# Minibinder mutations against a phage integrase SAM-like domain-containing protein

The target is a phage integrase SAM-like domain-containing protein.

Target sequence: MEKHLLLSDEEFIKEFENCSLNPEVFSHEAHLRLAWIYLCKYNEAMAYRKTVVNLKAYIKHLGAEGKFNHTLTIASVKAVYHFMQRSQYANFTDFINEFPELKYNLKELLATHYSIDIFNLPEAKTHWLEPDLSAF

Starting binder, the first template: SAEDAAADAKFDFAGAREEVKKIVKHPKNKEIKAMAQKLLKDWPSLSKTQRRKKFLALEDKLDADNTFN

The predicted pose of the binder on its target:
């Protein structure tokens, strides 16, 4: 089972924002939960900012600052938002089960929007690149 | 080993097998899908320790492929 499910939304966000969240808890699904929580609480623009700022702080705290990818982070939040607008549910567990592409196929989904390798391109890591194939 | 026996004792094998089925079904990444297909096929013949270790390797691969940092 996903360890992040042992935390309430409030506990999860508090631990993430103060950088005390155990990295073993912060799985891919937990990253999606983070985006989902911010999109529930804020408008799109603020959700992007909160995710970028707080994720950078978290990975810096872990000594992994070079792992941050700006385009990938924002594109991932945009993908979560896209499916939230189409969801029949208001809780994360049902939401993520309704749209398994997010948990199991996010990288491939995002890659269909770009002709370039946003996962490794240095420019994508430092700033937002607009998709050149299909829009989000 | 004693370490393997302790880890096996607290591992959710039934839940892991159901998760492997989802990893067979949903990903489009051919390497990950093939890993999951092989693990599901081999499952009955694997020891508990082999099931756990191969599942964790599959999950690590899926996480590395999908996680945004």
């Amino acid at each position: 089972m996903e360890k992040h499910l042992l935390l309430s939304d409030e506990e999860f966000i508090k631990e993430f924002e103060n950088c005390s969240l155990n990295p073993e808890v912060f799985s891919h699904e937990a990253h999606l939960r983070l985006a989902w929580i911010y999109l529930c609480k804020y408008n799109e623009a603020m959700a992007y900012r909160k995710t970028v700022v707080n994720l950078k702080a978290y990975i810096k705290h872990l000594g992994a600052e070079g792992k941050f990818n700006h385009t990938l982070t924002i594109a991932s939040v945009k993908a979560v938002y896209h499916f939230m607008q189409r969801s029949q549910y208001a809780n994360f567990t049902d939401f993520i089960n309704e749209f398994p592409e997010l948990k199991y196929n996010l990288k491939e989904l995002l890659a269909t929007h770009y002709s370039i390798d946003i996962f490794n391109l240095p420019e994508a890591k430092t700033h937002w690149l607009e998709p050149d194939l299909s829009a989000f | 080993s004693a370490e393997d026996a302790a880890a096996d004792a607290k591992f959710d094998f039934a839940g892991a097998r159901e998760e492997v089925k989802k990893i067979v079904k949903h990903p489009k990444n051919k390497e990950i899908k093939a890993m999951a297909q092989k693990l599901l096929k081999d499952w009955p013949s694997l020891s508990k320790t082999q099931r756990r270790k191969k599942f964790l390797a599959l999950e690590d691969k899926l996480d590395a492929d999908n996680t945004f940092n």

All structures here are predicted, and each effect comes from comparing computed interfaces, not from measurement.

## Helix 2 and the loop after it

The first candidate, His26→Leu with Asn29→Tyr, ranks worse than the starting binder. In the template, His26 on helix 2 rests against target Pro100 and Tyr104, while Asn29 in the following loop only grazes target Asn105 and Glu108. The mutant cannot be placed reliably on the target, so there are no new contacts to interpret.

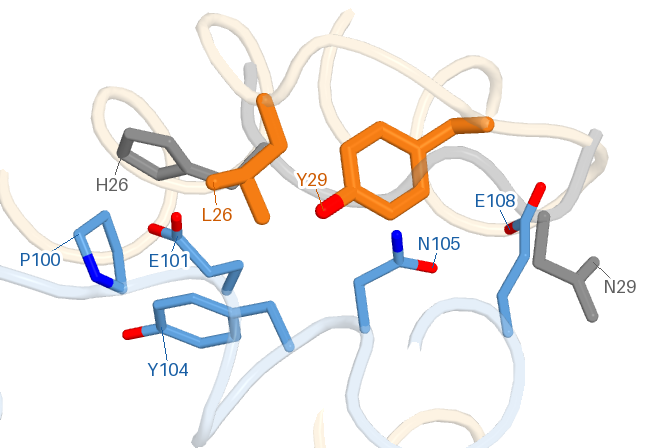
His26→Leu and Asn29→Tyr near target Pro100, Tyr104 and Asn105, with old side chains gray, new ones orange and target residues blue. Only one of the repeated predictions is pictured each time, with dashes for its possible hydrogen bonds; some don't hold up in repeat predictions, and the text doesn't count them.

Ile23→Met, also on helix 2, is predicted to strengthen binding greatly and becomes the template. Both side chains lie against target Tyr104, so the contacts alone don't explain the gain. Plausibly the flexible, unbranched methionine fits the aromatic ring better than β-branched isoleucine can.

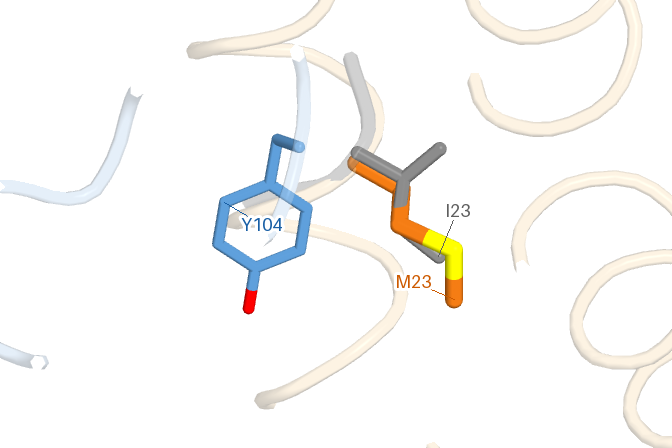
Ile23→Met beside target Tyr104.

## Helix 4 and the tail

Thr67→His with Asn69→Gln, both in the C-terminal tail, ranks worse. His67 keeps threonine's contacts with target His28 and His31 and adds a hydrogen bond to the latter. However, binder Asn69 touches target Ile59 and hydrogen-bonds to target His31, Asn69 and Thr73, whereas Gln69 only skims the surface. Binder Phe68 also trades target Leu55 and Thr73 for target Leu106, suggesting that the tail settles less favorably.

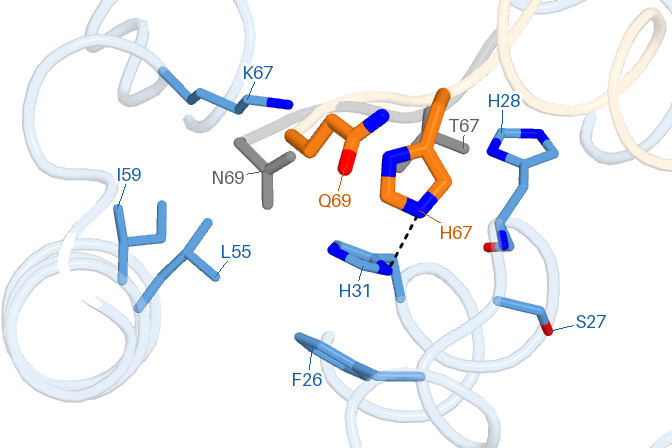
Thr67→His and Asn69→Gln with target His28, His31 and Ile59.

Pairing Leu62→Phe with Asn66→Phe on helix 4 weakens predicted binding sharply. Leu62 leans on target Tyr104, and Asn66 hydrogen-bonds to the backbone of target Leu106 and Lys107. No dependable complex emerges for this candidate. The rings may crowd the site, and a phenylalanine side chain cannot replace asparagine's hydrogen bonds.

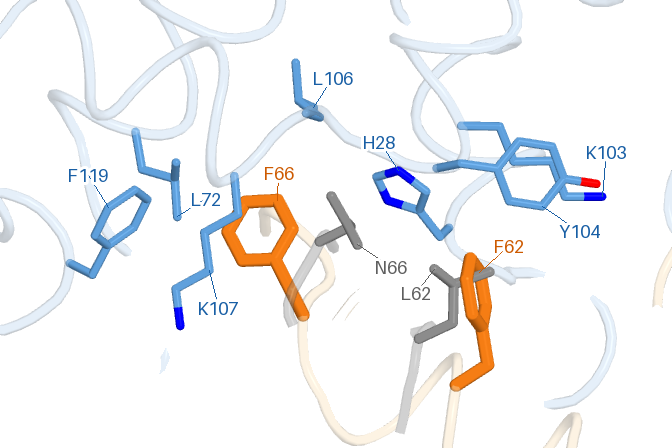
Leu62→Phe and Asn66→Phe among target His28, Tyr104, Leu106 and Lys107.

With Asp63→Asn and Thr67→Ser, the design ranks better, and both mutations enter the template. Asp63 on helix 4 hardly reaches target Ser27 and His28, but Asn63 hydrogen-bonds to the backbone of that histidine, perhaps because an amide can donate a hydrogen bond where a carboxylate cannot. Ser67 keeps target His28 and releases target His31, and binder Asn69 loses its backbone pairing with target Asn69. Neither mutation can be credited alone.

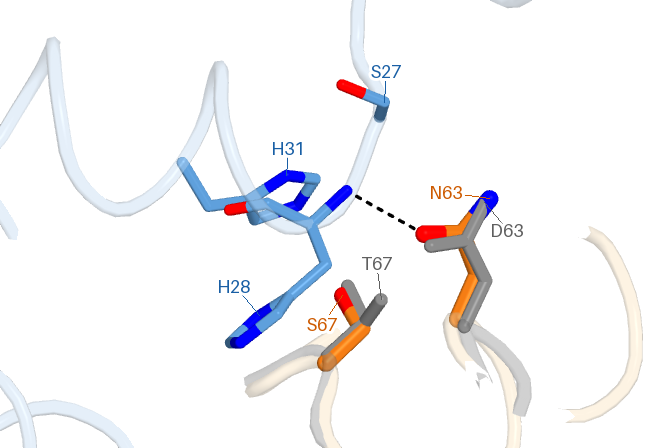
Asp63→Asn and Thr67→Ser next to target Ser27, His28 and His31.

## The loop at 27–29 and the binder's tip

Lys28→Tyr plus Asn69→Ala ranks far worse. Lys28 lies against target Asn105 and makes a backbone hydrogen bond with it, while binder Asn69 now sits loosely near target His31, Leu55 and Ile59. The mutant's position on the target is uncertain, leaving the cause unresolved.

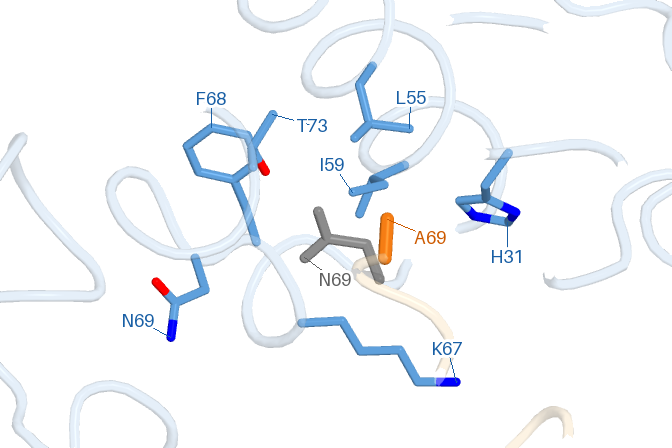
Asn69→Ala near target His31, Leu55 and Ile59.

For Pro27→Tyr with Asn29→Gln, the prediction is much weaker binding. Tyr27 meets target Tyr104 as proline does, and position 29 stays peripheral, so the local contacts explain little. Further away, Asn66 loses its hydrogen bond to the backbone of target Lys107, which may mean that altering the loop disturbs how helix 4 sits.

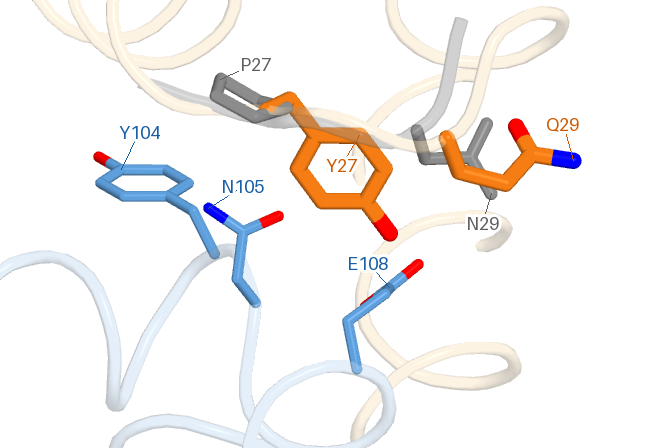
Pro27→Tyr and Asn29→Gln with target Tyr104, Asn105 and Glu108.

Pro27→Ser alone ranks worse. Proline's ring rests on target Tyr104, whereas serine merely brushes that residue and target Asn105. Since tyrosine retains the contact in another losing candidate, proline probably offers a useful backbone restraint as well as nonpolar surface.

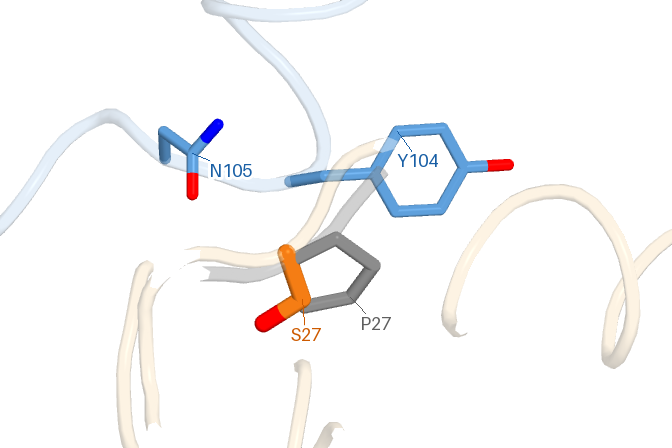
Pro27→Ser beside target Tyr104 and Asn105.

## Along helix 4 to the C terminus

Asp12→Leu with Leu62→Gly is predicted to weaken binding severely. Asp12, in a loop, has only a glancing contact with target Met1, while Leu62 helps surround target Tyr104. No trustworthy bound arrangement is found. Glycine removes the side chain and tends to destabilize helices, making it the likelier culprit, though it is not tested alone.

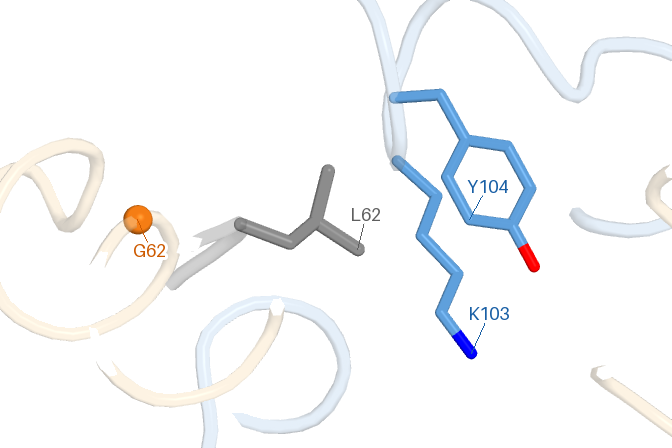
Leu62→Gly near target Lys103 and Tyr104.

The single mutation Asn66→Leu ranks worse. Leucine touches more residues, spanning target His28 and the stretch from Tyr104 to Lys107, and makes a backbone hydrogen bond with that histidine. It gives up asparagine's hydrogen bonds to the backbone of target Leu106 and Lys107. The likely lesson is that covering polar backbone groups with a hydrophobic side chain does not repay the loss of their partner.

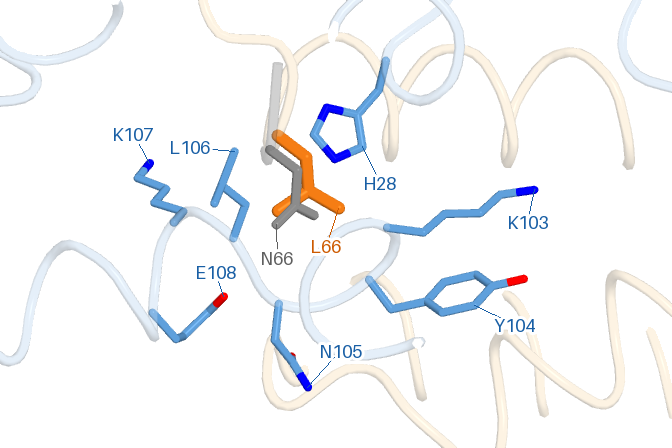
Asn66→Leu with target His28 and Lys103 through Glu108.

Asp65→Tyr together with Asn69→Gln strengthens predicted binding, and this candidate becomes the template. Asp65 by now scarcely contacts target Lys107, whereas Tyr65 lies along target Lys107 and Glu108 and hydrogen-bonds to the glutamate. Gln69, longer than the loosely held asparagine, hydrogen-bonds to target His31 and nestles against target Leu55 and Ile59. Lys28 also reaches target Glu108, and Asn66 adds a hydrogen bond to the backbone of target Tyr104. Gln69 fails to settle in the earlier His67 candidate, so its fit seems to depend on its neighbors.

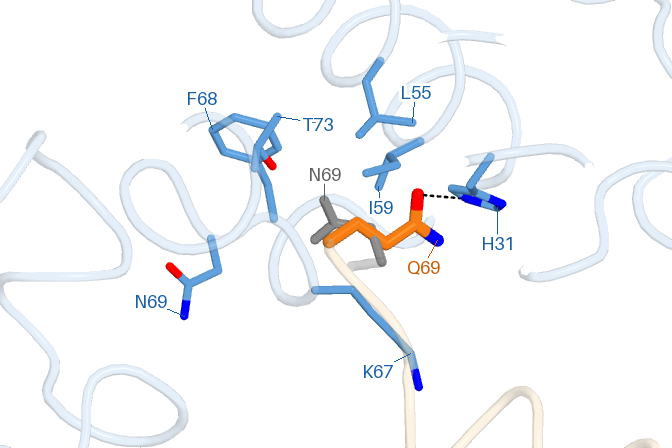
Asn69→Gln among target His31, Leu55 and Ile59.

## Pairs spanning both sides of the interface

Lys28→Leu with Gln69→Ile ranks far worse. Leu28 contacts target Tyr104 in place of target Asn105 and Glu108. Meanwhile His26 loses a backbone hydrogen bond with target Asn105, and Pro27 comes off target Tyr104. Ile69 preserves glutamine's packing but not its hydrogen bond to target His31. Both a displaced loop and a less well anchored tail could contribute.

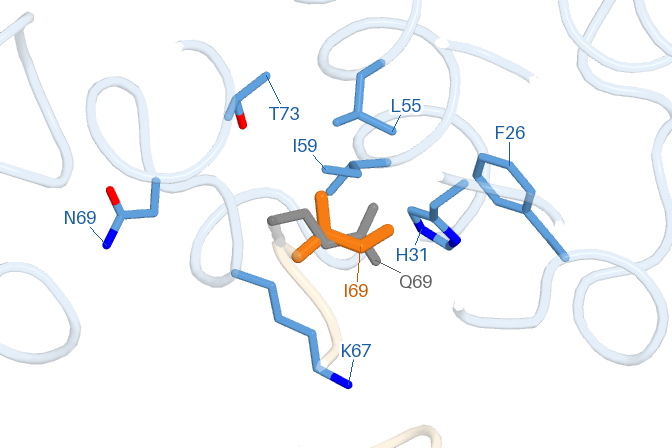
Gln69→Ile near target His31, Leu55 and Ile59.

Predicted binding falls steeply with Met23→Val and Tyr65→Lys. Valine hardly reaches target Tyr104 and, like the original isoleucine, is β-branched, consistent with a preference for methionine's reach. Lys65 loses tyrosine's packing and its hydrogen bond to target Glu108, and may be repelled by target Lys107. Contacts made by binder Lys28, Asn63 and Asn66 also erode.

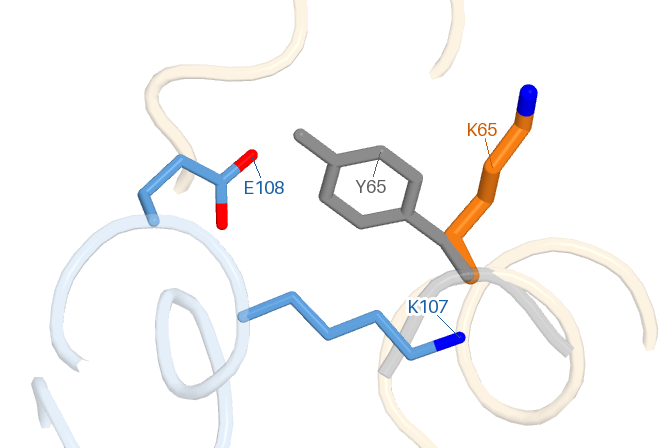
Tyr65→Lys beside target Lys107 and Glu108.

A candidate carrying Lys28→Gln and Asn66→Leu ranks worse. Gln28 reproduces lysine's contacts with target Asn105 and Glu108, while Leu66 again forfeits the hydrogen bonds to the target backbone. Binder Glu19 and Asn63 lose some packing, and Gln69 loses its hydrogen bond to target His31. Given its earlier result alone, Leu66 is the more probable cause.

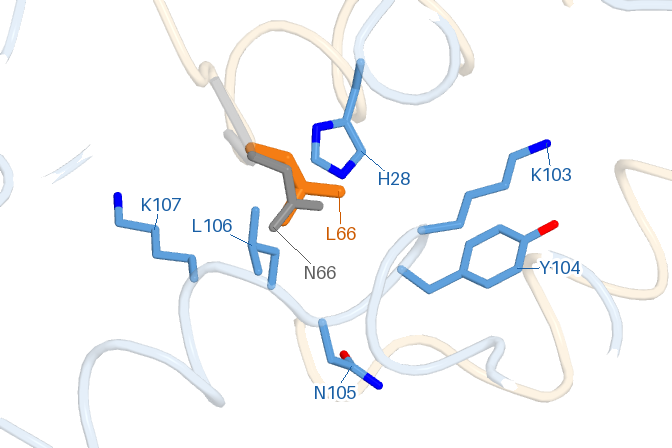
Asn66→Leu with target His28 and Lys103 through Lys107.

Glu19→Ser with Tyr65→Leu is predicted to weaken binding. Glu19 on helix 2 forms a salt bridge with target Lys103 and both touches and hydrogen-bonds to target Tyr104; the short, neutral serine holds no consistent contact. Leu65 only grazes target Lys107 and has no hydroxyl to offer target Glu108. Either loss could account for the result.

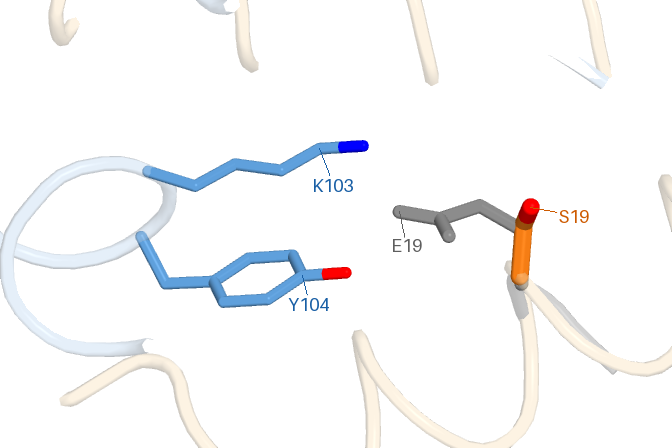
Glu19→Ser near target Lys103 and Tyr104.

Lys22→Leu with Gln69→Asp leaves the ranking essentially unchanged, so the template stays. Leu22 on helix 2 rests on target Tyr104 as lysine does, suggesting that this contact needs mainly hydrocarbon. Asp69 gives up target His31 and Ile59, keeps target Leu55 and pairs backbone to backbone with target Asn69. New contacts from Asn66 to target Asn105 and from binder Phe68 to target Ser76 may offset the losses.

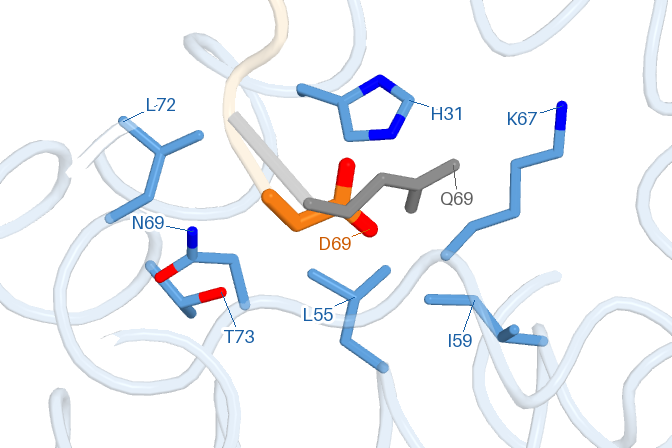
Gln69→Asp among target His31, Leu55, Ile59 and Asn69.

## The whole interface

The best design carries Ile23→Met, Asp63→Asn, Asp65→Tyr, Thr67→Ser and Asn69→Gln. It ranks far better than the start, and its interface is predicted with confidence.

Final sequence: SAEDAAADAKFDFAGAREEVKKMVKHPKNKEIKAMAQKLLKDWPSLSKTQRRKKFLALEDKLNAYNSFQ

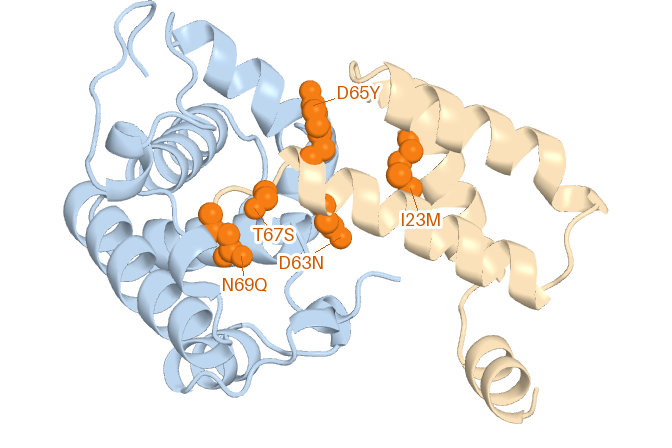
The final complex, with the target pale blue, the binder pale orange and side chains that differ from the start as orange spheres.

The predictions favor a binder that encloses target Tyr104, here with Glu19, Lys22, Met23, His26, Pro27 and Leu62. Single mutations support flexible methionine at 23 and rigid proline at 27, along with asparagine at 66 to hydrogen-bond to the adjoining target backbone.

Evidence from paired mutations is less direct. It favors an acid at 19 facing target Lys103, tyrosine at 65 across target Lys107 and Glu108, and Asn63 with Ser67 near target His28. Binder Phe68, never mutated, sits among target His31, Leu32, Leu72, Thr73 and Ser76. A polar residue appears to suit position 69, and position 22 seems to tolerate leucine.

The modelled results argue against leucine at 66, replacing Pro27, and β-branched residues at 23. More tentatively, they disfavor glycine or phenylalanine at 62 and leucine or tyrosine at 28. Added hydrophobic contact is not expected to help where it displaces hydrogen bonds to this target's backbone.